Mutating a minibinder against a RES domain-containing protein

Target, a RES domain-containing protein from Betaproteobacteria: MSCRAPAPPLDPLFDRWPAGALIHVIHDTAFAPESFNPGADSAGALRKPTRFAPIRDAKGRVVPYLYGGATLDCAIFETVFHDVPIDAPDKFVALDDFAQRGHGQLVPRRELLLVDLTSEGLHRLKVPKEELIASPARDYVDTARWAEALHRQCKDADGLVWMSRQRDRDKALLLFSDRVRGVLSGTRIGGPLARNDALRQAIVAAALRAGIDAS

Starting binder, 91 residues: MTPAEKLKEAIKKAYDAYENGEDLLEILIDLRLAIAELPEALQIYFFQLGLQDIMNEAIFSNGSHLKNMTREEFEEMLKKLVEAIDEFEAQ

Here is the predicted structure of the unmutated complex.
């Protein structure tokens, strides 16, 4: 089952992320928490597909991106637990794989305008949740085309917002680097996981609630 | 001004704005932006106490128009921020 292609012109709905409303990230501590993934390596080859990135703008340039969540739990489920299948009979995450990841808190200094990919927005776009939001990684080439079409059509959009696939009580978002230059202030909360007891405890607690063995 | 003096001034401003009937969402946003200007160590301390999450939830709830923070919840949040500043400075 694949995700249907976007057919511009699209009829999007927008949501607003208030100024000051925290965005949580689980970032590589080698980089600042507000750093964007460039989407391509130094040779220009695209990095591994995700649901909404990498994408190219109308001039063919790769658009750097940043994923985040409205809560730390959302950020954890979107990164540390991302590859744990919901229906797996045994669930395990090796925390050593994330030893150099840390908790970042981002503060947007202005209101963000986001394309709404929750139920009302999906009705406007005429794309089912199961195709765009809940579909597996093999569909990412197709789902990323929606992000590309929306980026090209919605020149004022700072990014996309949806209900997190694995934590569907919390909003997840993606931000386009070219739209939010200088907007985010980031703070590192306690350093990398390897020496961050508070983050480790948050991950273990989230894992316990979800029946995941995190060690 | 010290970081504690700056935050206490922002808290007083937030309370005065609330008493004057100003929009609660704008009050919460202004207070969050004032906190974002504080030293990183104080911001981490507020996170460890759960205060950043309480404020973030209040901003989202009032922004969605689903539920407004009550006067009691607002005053309790401000009290906790003051207590946290005093505790931080006592270290």
């Amino acid at each position: 089952m694949s995700c249907r292609a976007p057919a511009p012109p699209l009829d999007p709905l927008f949501d607003r992320w208030p100024a000051g409303a925290l965005i949580h990230v689980i970032h590589d501590t080698a980089f600042a928490p507000e750093s964007f993934n460039p989407g391509a390596d130094s040779a220009g080859a695209l990095r591994k597909p995700t649901r909404f990135a990498p994408i190219r703008d109308a001039k063919g340039r790769v658009v750097p991106y940043l994923y985040g969540g409205a809560t730390l739990d959302c950020a954890i489920f979107e990164t540390v637990f991302h590859d744990v299948p919901i229906d797996a009979p045994d669930k395990f995450v090796a925390l050593d794989d994330f030893a150099q990841r840390g908790h970042g808190q981002l503060v947007p200094r202005r209101e963000l305008l986001l394309v709404d990919l929750t139920s009302e927005g999906l009705h406007r776009l005429k794309v089912p949740k199961e195709e765009l939001i809940a579909s597996p990684a093999r569909d990412y080439v197709d789902t990323a085309r929606w992000a590309e079409a929306l980026h090209r059509q919605c020149k004022d959009a700072d990014g996309l917002v949806w209900m997190s696939r694995q934590r569907d009580r919390d909003k997840a978002l993606l931000l386009f680097s070219d739209r939010v230059r200088g907007v985010l202030s980031g703070t590192r909360i306690g350093g990398p996981l390897a020496r961050n007891d508070a983050l480790r405890q948050a991950i273990v607690a989230a894992a316990l609630r979800a029946g995941i063995d995190a060690s | 001004m010290t970081p504690a003096e700056k935050l206490k001034e922002a808290i007083k401003k937030a309370y005065d704005a609330y008493e004057n009937g100003e929009d609660l969402l704008e009050i919460l946003i202004d207070l969050r932006l004032a906190i974002a200007e504080l030293p990183e160590a104080l911001q981490i301390y507020f996170f460890q106490l759960g205060l950043q999450d309480i404020m973030n939830e209040a901003i989202f709830s009032n922004g969605s128009h689903l539920k407004n923070m009550t006067r009691e919840e607002f005053e309790e949040m401000l009290k906790k921020l003051v207590e946290a500043i005093d505790e931080f400075e006592a270290q």

The site spans the target's W17 to H24 stretch, a strand and loop running from H103 to R109, and another strand and loop around T187 to G190. Binder helix 4 lies against the first stretch, helix 2 bridges the first and second, and helix 3 reaches target H103, T187 and I189. All structures and effects on binding here are computed predictions, not measurements. Each mutant is made from and compared with the baseline, the best design so far. Mutated positions always belong to the binder.

Mutant 1. N to F at position 56 and F to W at position 60. N56 rests against target L22 and hydrogen-bonds to its backbone, while F60 covers target W17, P18 and A21. In this mutant, the predicted interaction with the target is greatly weakened. No reliable binding pose emerges. Phenylalanine cannot make asparagine's hydrogen bond, a plausible cost, though the larger tryptophan may also contribute. The baseline stays.

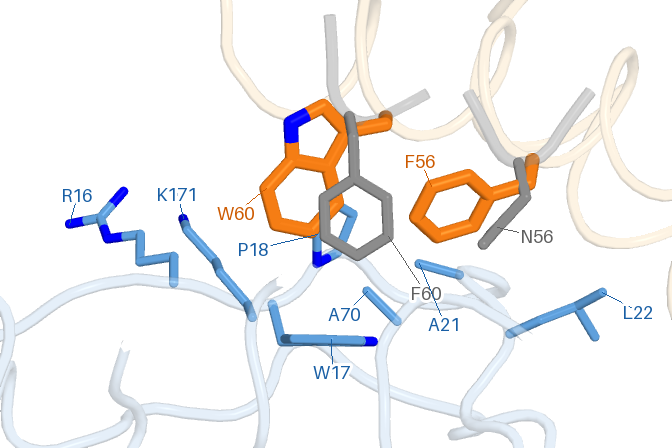
Positions 56 (N to F) and 60 (F to W) near target W17, P18, A21 and L22, with old side chains gray, new ones orange and target residues blue. The close-ups each come from a single predicted structure, whose polar contacts are dashed; the discussion ignores those that don't recur across predictions.

Mutant 2. E to S at position 40, F to Y at position 47 and F to Y at position 60. E40 touches target T187, F47 lies on target H103 and I189, and F60 covers the target's W17 patch. For binding to the target, the combination is predicted to be detrimental, and it is dropped. The binder's placement is uncertain. The added tyrosine hydroxyls may be costly to bury, or serine may be too short to reach T187.

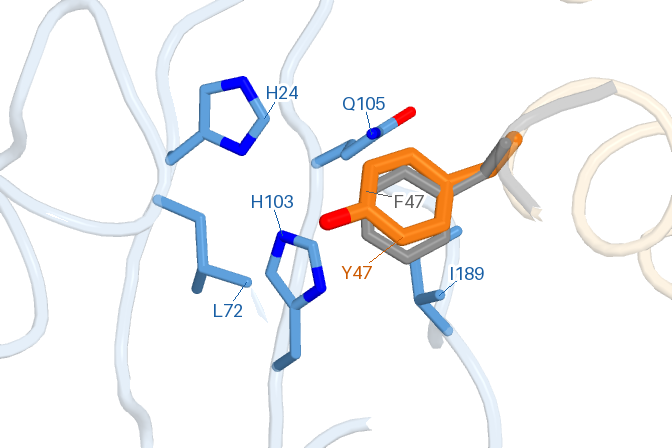
F to Y at position 47, beside target L72, H103 and I189.

Mutant 3. R to Q at position 32, N to M at position 56 and I to H at position 59. R32 contacts target G20 and L22, N56 bonds to the target's L22 backbone, and I59 sits on target P18, G20 and A21. Under these mutations, computed affinity goes down sharply, so none is kept. With no dependable pose, the cause is open. Losing the N56 amide and placing polar histidine on a nonpolar patch are both candidates.

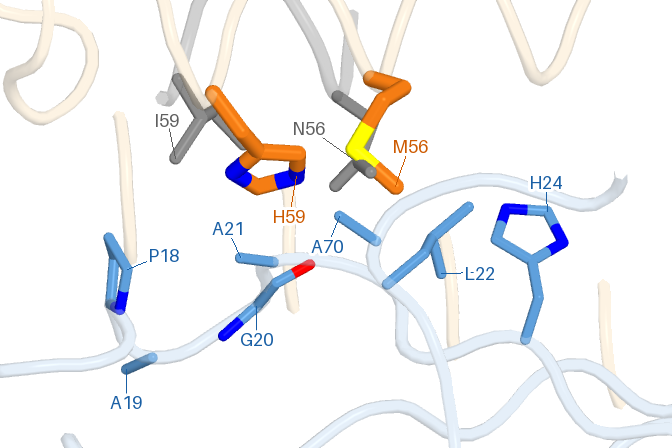
Positions 56 (N to M) and 59 (I to H), along target P18 to L22.

Mutant 4. R to W at position 32, E to L at position 40 and Q to L at position 52. R32 meets target G20 and L22, E40 meets target T187, and Q52, on helix 4, only grazes target L22 and Q105. According to the prediction, these mutations make the binder much worse at holding the target. The complex is poorly defined, but swapping polar side chains for hydrophobic ones apparently does not ensure a fit. The baseline is unchanged.

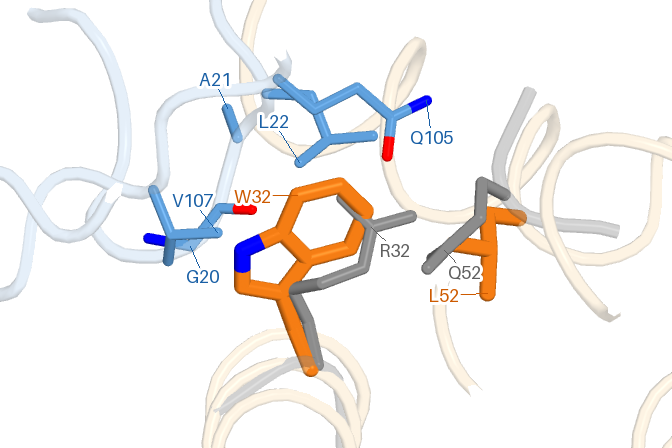
Positions 32 (R to W) and 52 (Q to L), overlaid on the baseline pose near target G20, L22 and Q105.

Mutant 5. D to N at position 53. D53, on helix 4, just brushes target H24. With asparagine in place, modelled binding is about the same as for the baseline, which is retained. N53 has no lasting target contact, while binder E40 picks up one with target R188. The negative charge at this peripheral position seems to matter little.

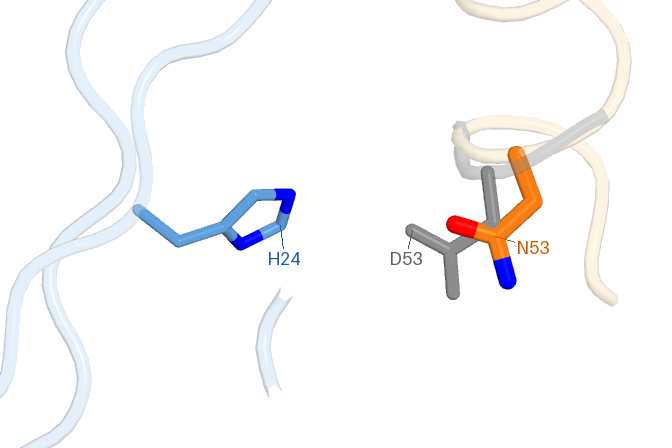
D to N at position 53, with target H24.

Mutant 6. R to L at position 32 and E to W at position 37, both on helix 2. R32 leans on target G20 and L22, and E37 forms a salt bridge with target R109. The mutant's predicted grip on the target loosens greatly, and it is set aside. Its pose cannot be trusted. Tryptophan cannot keep the salt bridge, but that loss is inseparable here from the effect of leucine.

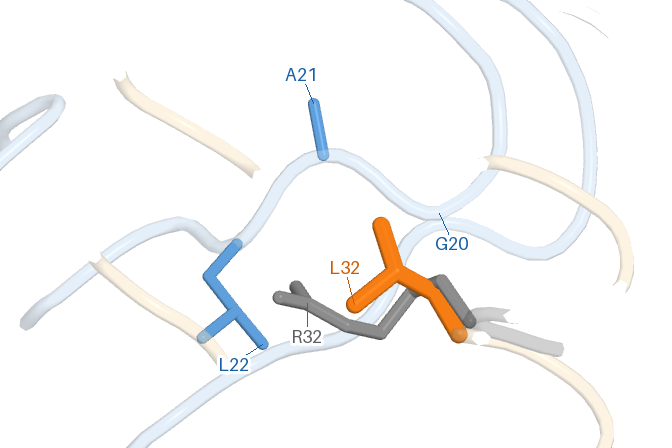
R to L at position 32, overlaid on the baseline pose beside target G20, A21 and L22.

Mutant 7. L to Y at position 33 and I to V at position 59. L33, on helix 2, skims target V107, P108 and R109, and I59 rests on target P18, G20 and A21. In this mutant, the computed interaction is severely weakened, so the baseline stands. No clear docking arrangement results. Tyrosine might crowd the interface, or valine might cover too little of the target loop.

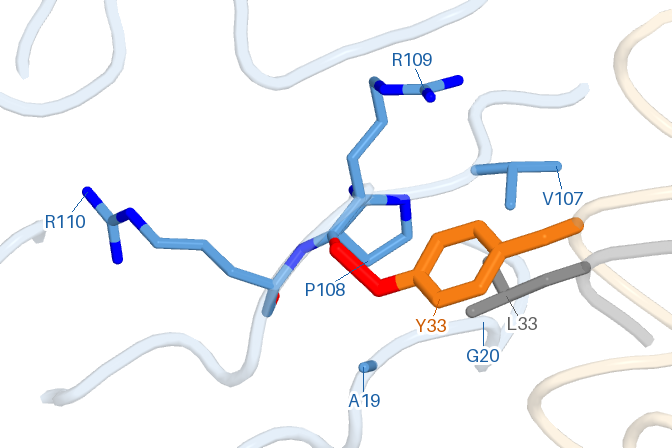
L to Y at position 33, among target G20, V107, P108 and R109.

Mutant 8. I to T at position 44. I44, on helix 3, sits against target I189. For predicted binding, the mutation is highly beneficial, and this mutant becomes the baseline. T44 keeps the I189 contact and adds a hydrogen bond to the backbone of target R188, which binder E40 now also touches. Threonine is branched like isoleucine but carries a hydroxyl, so it probably preserves the packing while satisfying an exposed backbone group.

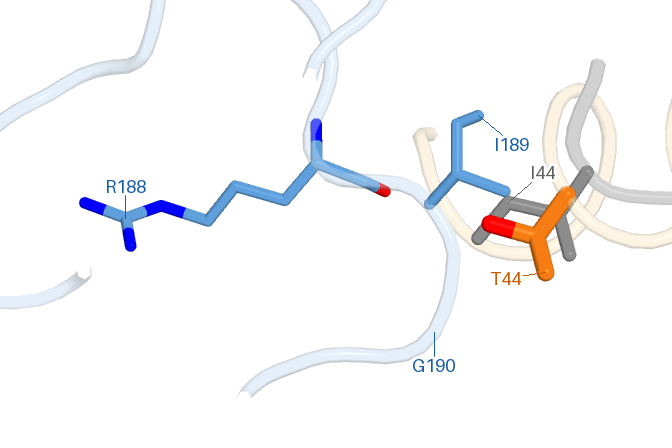
I to T at position 44, beside target R188, I189 and G190.

Mutant 9. R to Y at position 32, T to Y at position 44 and N to L at position 56. In the baseline, these three residues hydrogen-bond to the target backbone at G20, R188 and L22, respectively. Under these mutations, expected affinity goes down steeply, and all are discarded. There is no credible pose to inspect. Leucine has no polar group and tyrosine holds its hydroxyl on a rigid ring, so the backbone bonds are probably disrupted.

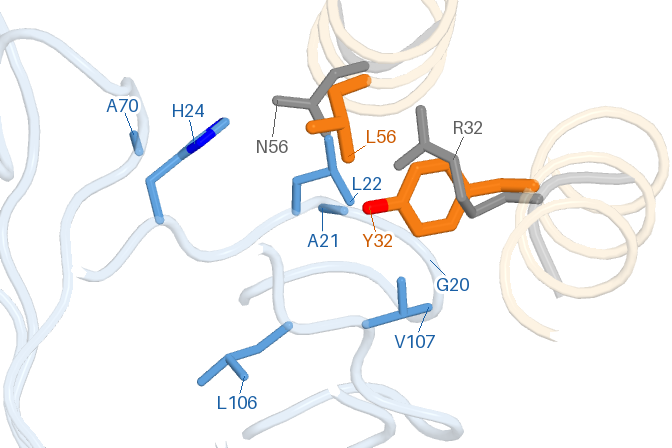
Positions 32 (R to Y) and 56 (N to L), overlaid on the baseline pose near target G20, L22 and V107.

Mutant 10. I to V at position 29, E to R at position 37 and I to Y at position 59. I29 touches target A19, E37 pairs with target R109, and I59 covers target P18, G20 and A21. According to the prediction, this set makes the binder far worse at holding the target, and the baseline stays. V29 still reaches A19, but R37 puts a positive charge beside R109, Y59 loses P18, and binder E40 loses a hydrogen bond to the target's R188 backbone. Charge repulsion and the lost contacts may all contribute.

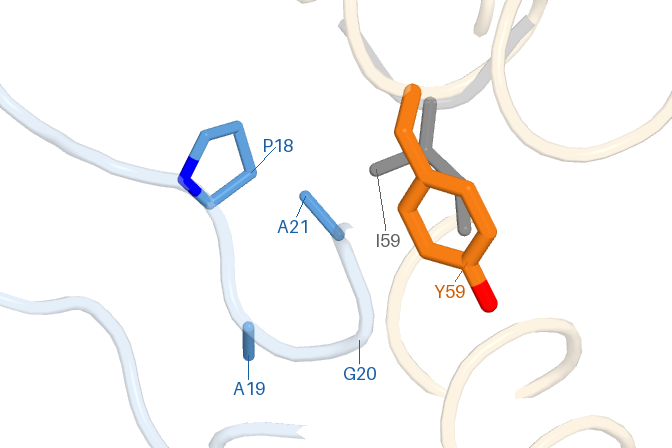
I to Y at position 59, with target P18, A19, G20 and A21.

Mutant 11. R to Y at position 32 and E to N at position 37. R32 bonds to the target's G20 backbone and touches its L22 and V107, while E37 pairs with target R109. With both mutations in place, predicted binding is much weaker than for the baseline, so neither is kept. The pose is unresolved. An aromatic ring may fit poorly beside G20, and neutral asparagine cannot form a salt bridge.

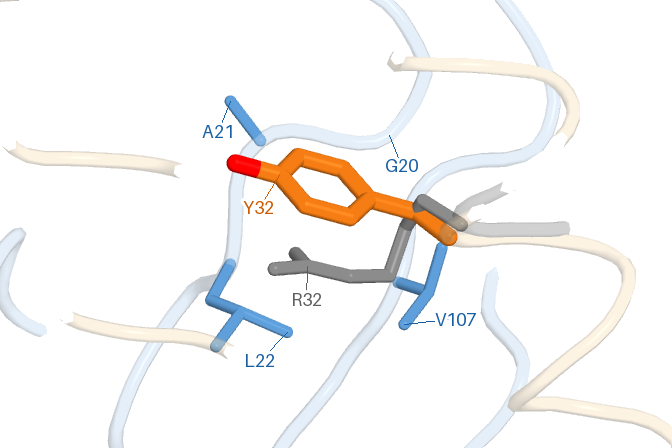
R to Y at position 32, overlaid on the baseline pose beside target G20, L22 and V107.

Mutant 12. D to E at position 53 and F to M at position 60. D53 has no persistent target contact, whereas F60 touches target W17, P18, A21 and A70. The mutant's modelled grip on the target tightens, making it the new baseline. E53 also lacks a persistent contact, and M60 rests on P18. Flexible methionine may settle more easily than a ring, but the contacts do not explain the gain, and neither mutation is tested alone.

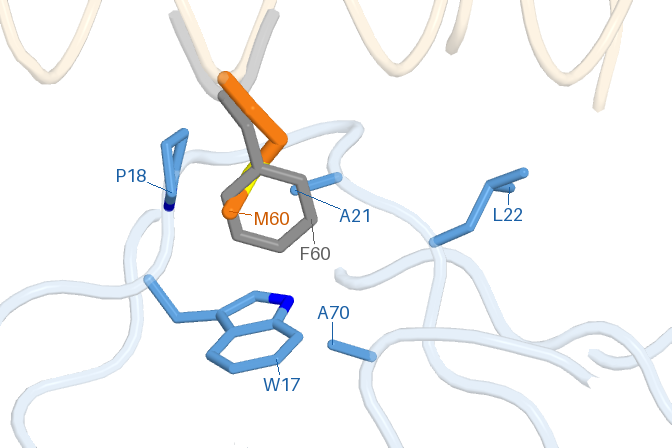
F to M at position 60, near target W17, P18, A21 and A70.

Mutant 13. I to V at position 11. I11 lies on helix 1, away from the target. In this mutant, the predicted interaction is preserved, and the baseline does not change. V11 makes no target contact either, which probably explains why trimming a methyl group has so little effect.

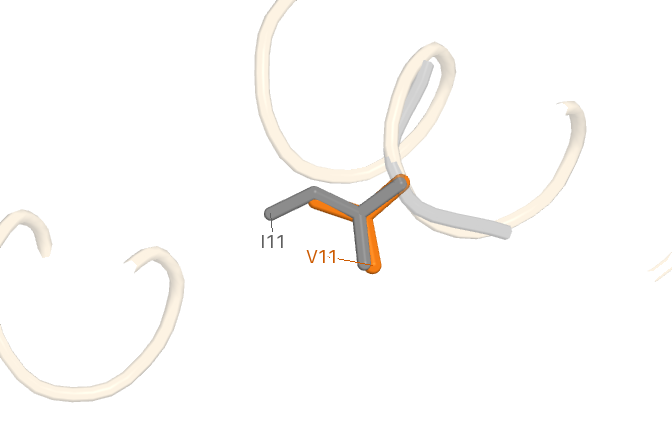
I to V at position 11, with no target residue near enough to draw.

Mutant 14. I to V at position 11, R to Q at position 32 and I to R at position 54. Neither I11 nor I54, on helix 4, engages the target steadily. R32 bonds to the target's G20 backbone and lies against its G20, L22 and V107. For binding, the combination is computed to be beneficial, and all three mutations enter the baseline. Q32 keeps the hydrogen bond and the G20 and L22 contacts, suggesting that this role needs a donor rather than a charge. V11 and R54 stay off the target, while binder M60 shifts from target P18 to W17. Since V11 alone is neutral, the gain more likely involves Q32, R54 or both.

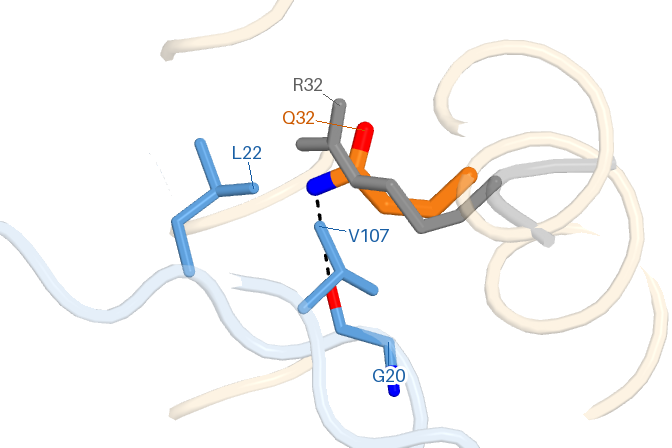
R to Q at position 32, with target G20, L22 and V107.

Mutant 15. I to L at position 59 and M to L at position 60. I59 contacts target P18 and A21, and M60 contacts target W17 and A21. Under these mutations, predicted affinity holds steady, and the baseline is retained. The leucines keep those contacts, and L60 adds target A70. Elsewhere, binder N56 bonds to the A70 backbone, and binder Q52 meets target L22 as binder Q32 leaves it. This patch appears to accept similarly sized nonpolar side chains.

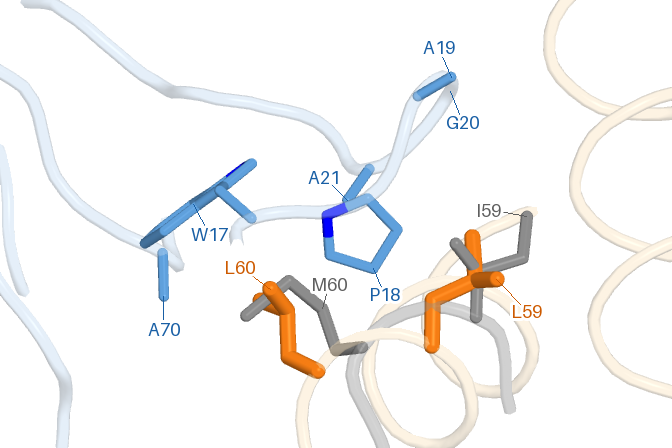
Positions 59 (I to L) and 60 (M to L), near target W17, P18, A21 and A70.

The best design is mutant 14, predicted to bind far better than the start and with a confidently modelled interface. It carries V11, Q32, T44, E53, R54 and M60.

Final sequence: MTPAEKLKEAVKKAYDAYENGEDLLEILIDLQLAIAELPEALQTYFFQLGLQERMNEAIMSNGSHLKNMTREEFEEMLKKLVEAIDEFEAQ

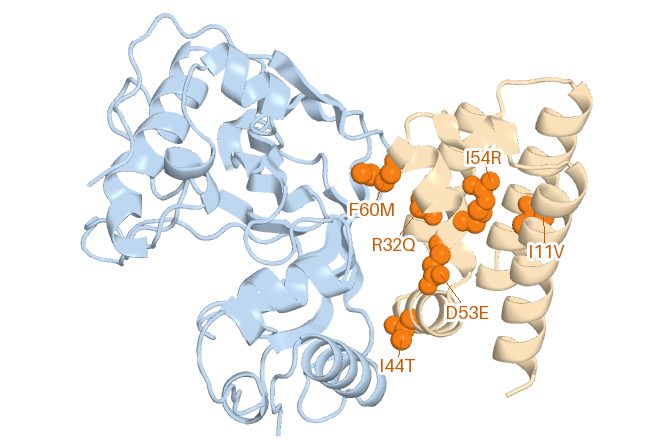
The final complex, with the target pale blue, the binder pale orange and side chains that differ from the start as orange spheres.

The predictions favor polar side chains that hydrogen-bond to the target's backbone: binder Q32 to target G20, N56 to L22, E40 to R188, and T44 to R188 and G190. Threonine at position 44 has the clearest support, as the only gain traced to a single mutation. Binder Q43 adds a hydrogen bond to target T187.

Around these bonds, the favored packing is nonpolar. Binder I29 and A36 meet target A19 and V107, and binder F47 lies on target L72, H103 and I189. Medium-sized side chains suit the target's W17, P18 and A21 patch: isoleucine or leucine at position 59, and methionine or leucine at 60.

The predictions argue against aromatic residues or leucine at 32, hydrophobic replacements at 56, rings at 59, and a positive charge at 37 near target R109, although the E37 salt bridge is not among the final contacts. These cautions are tentative, because each rests on mutants carrying several mutations.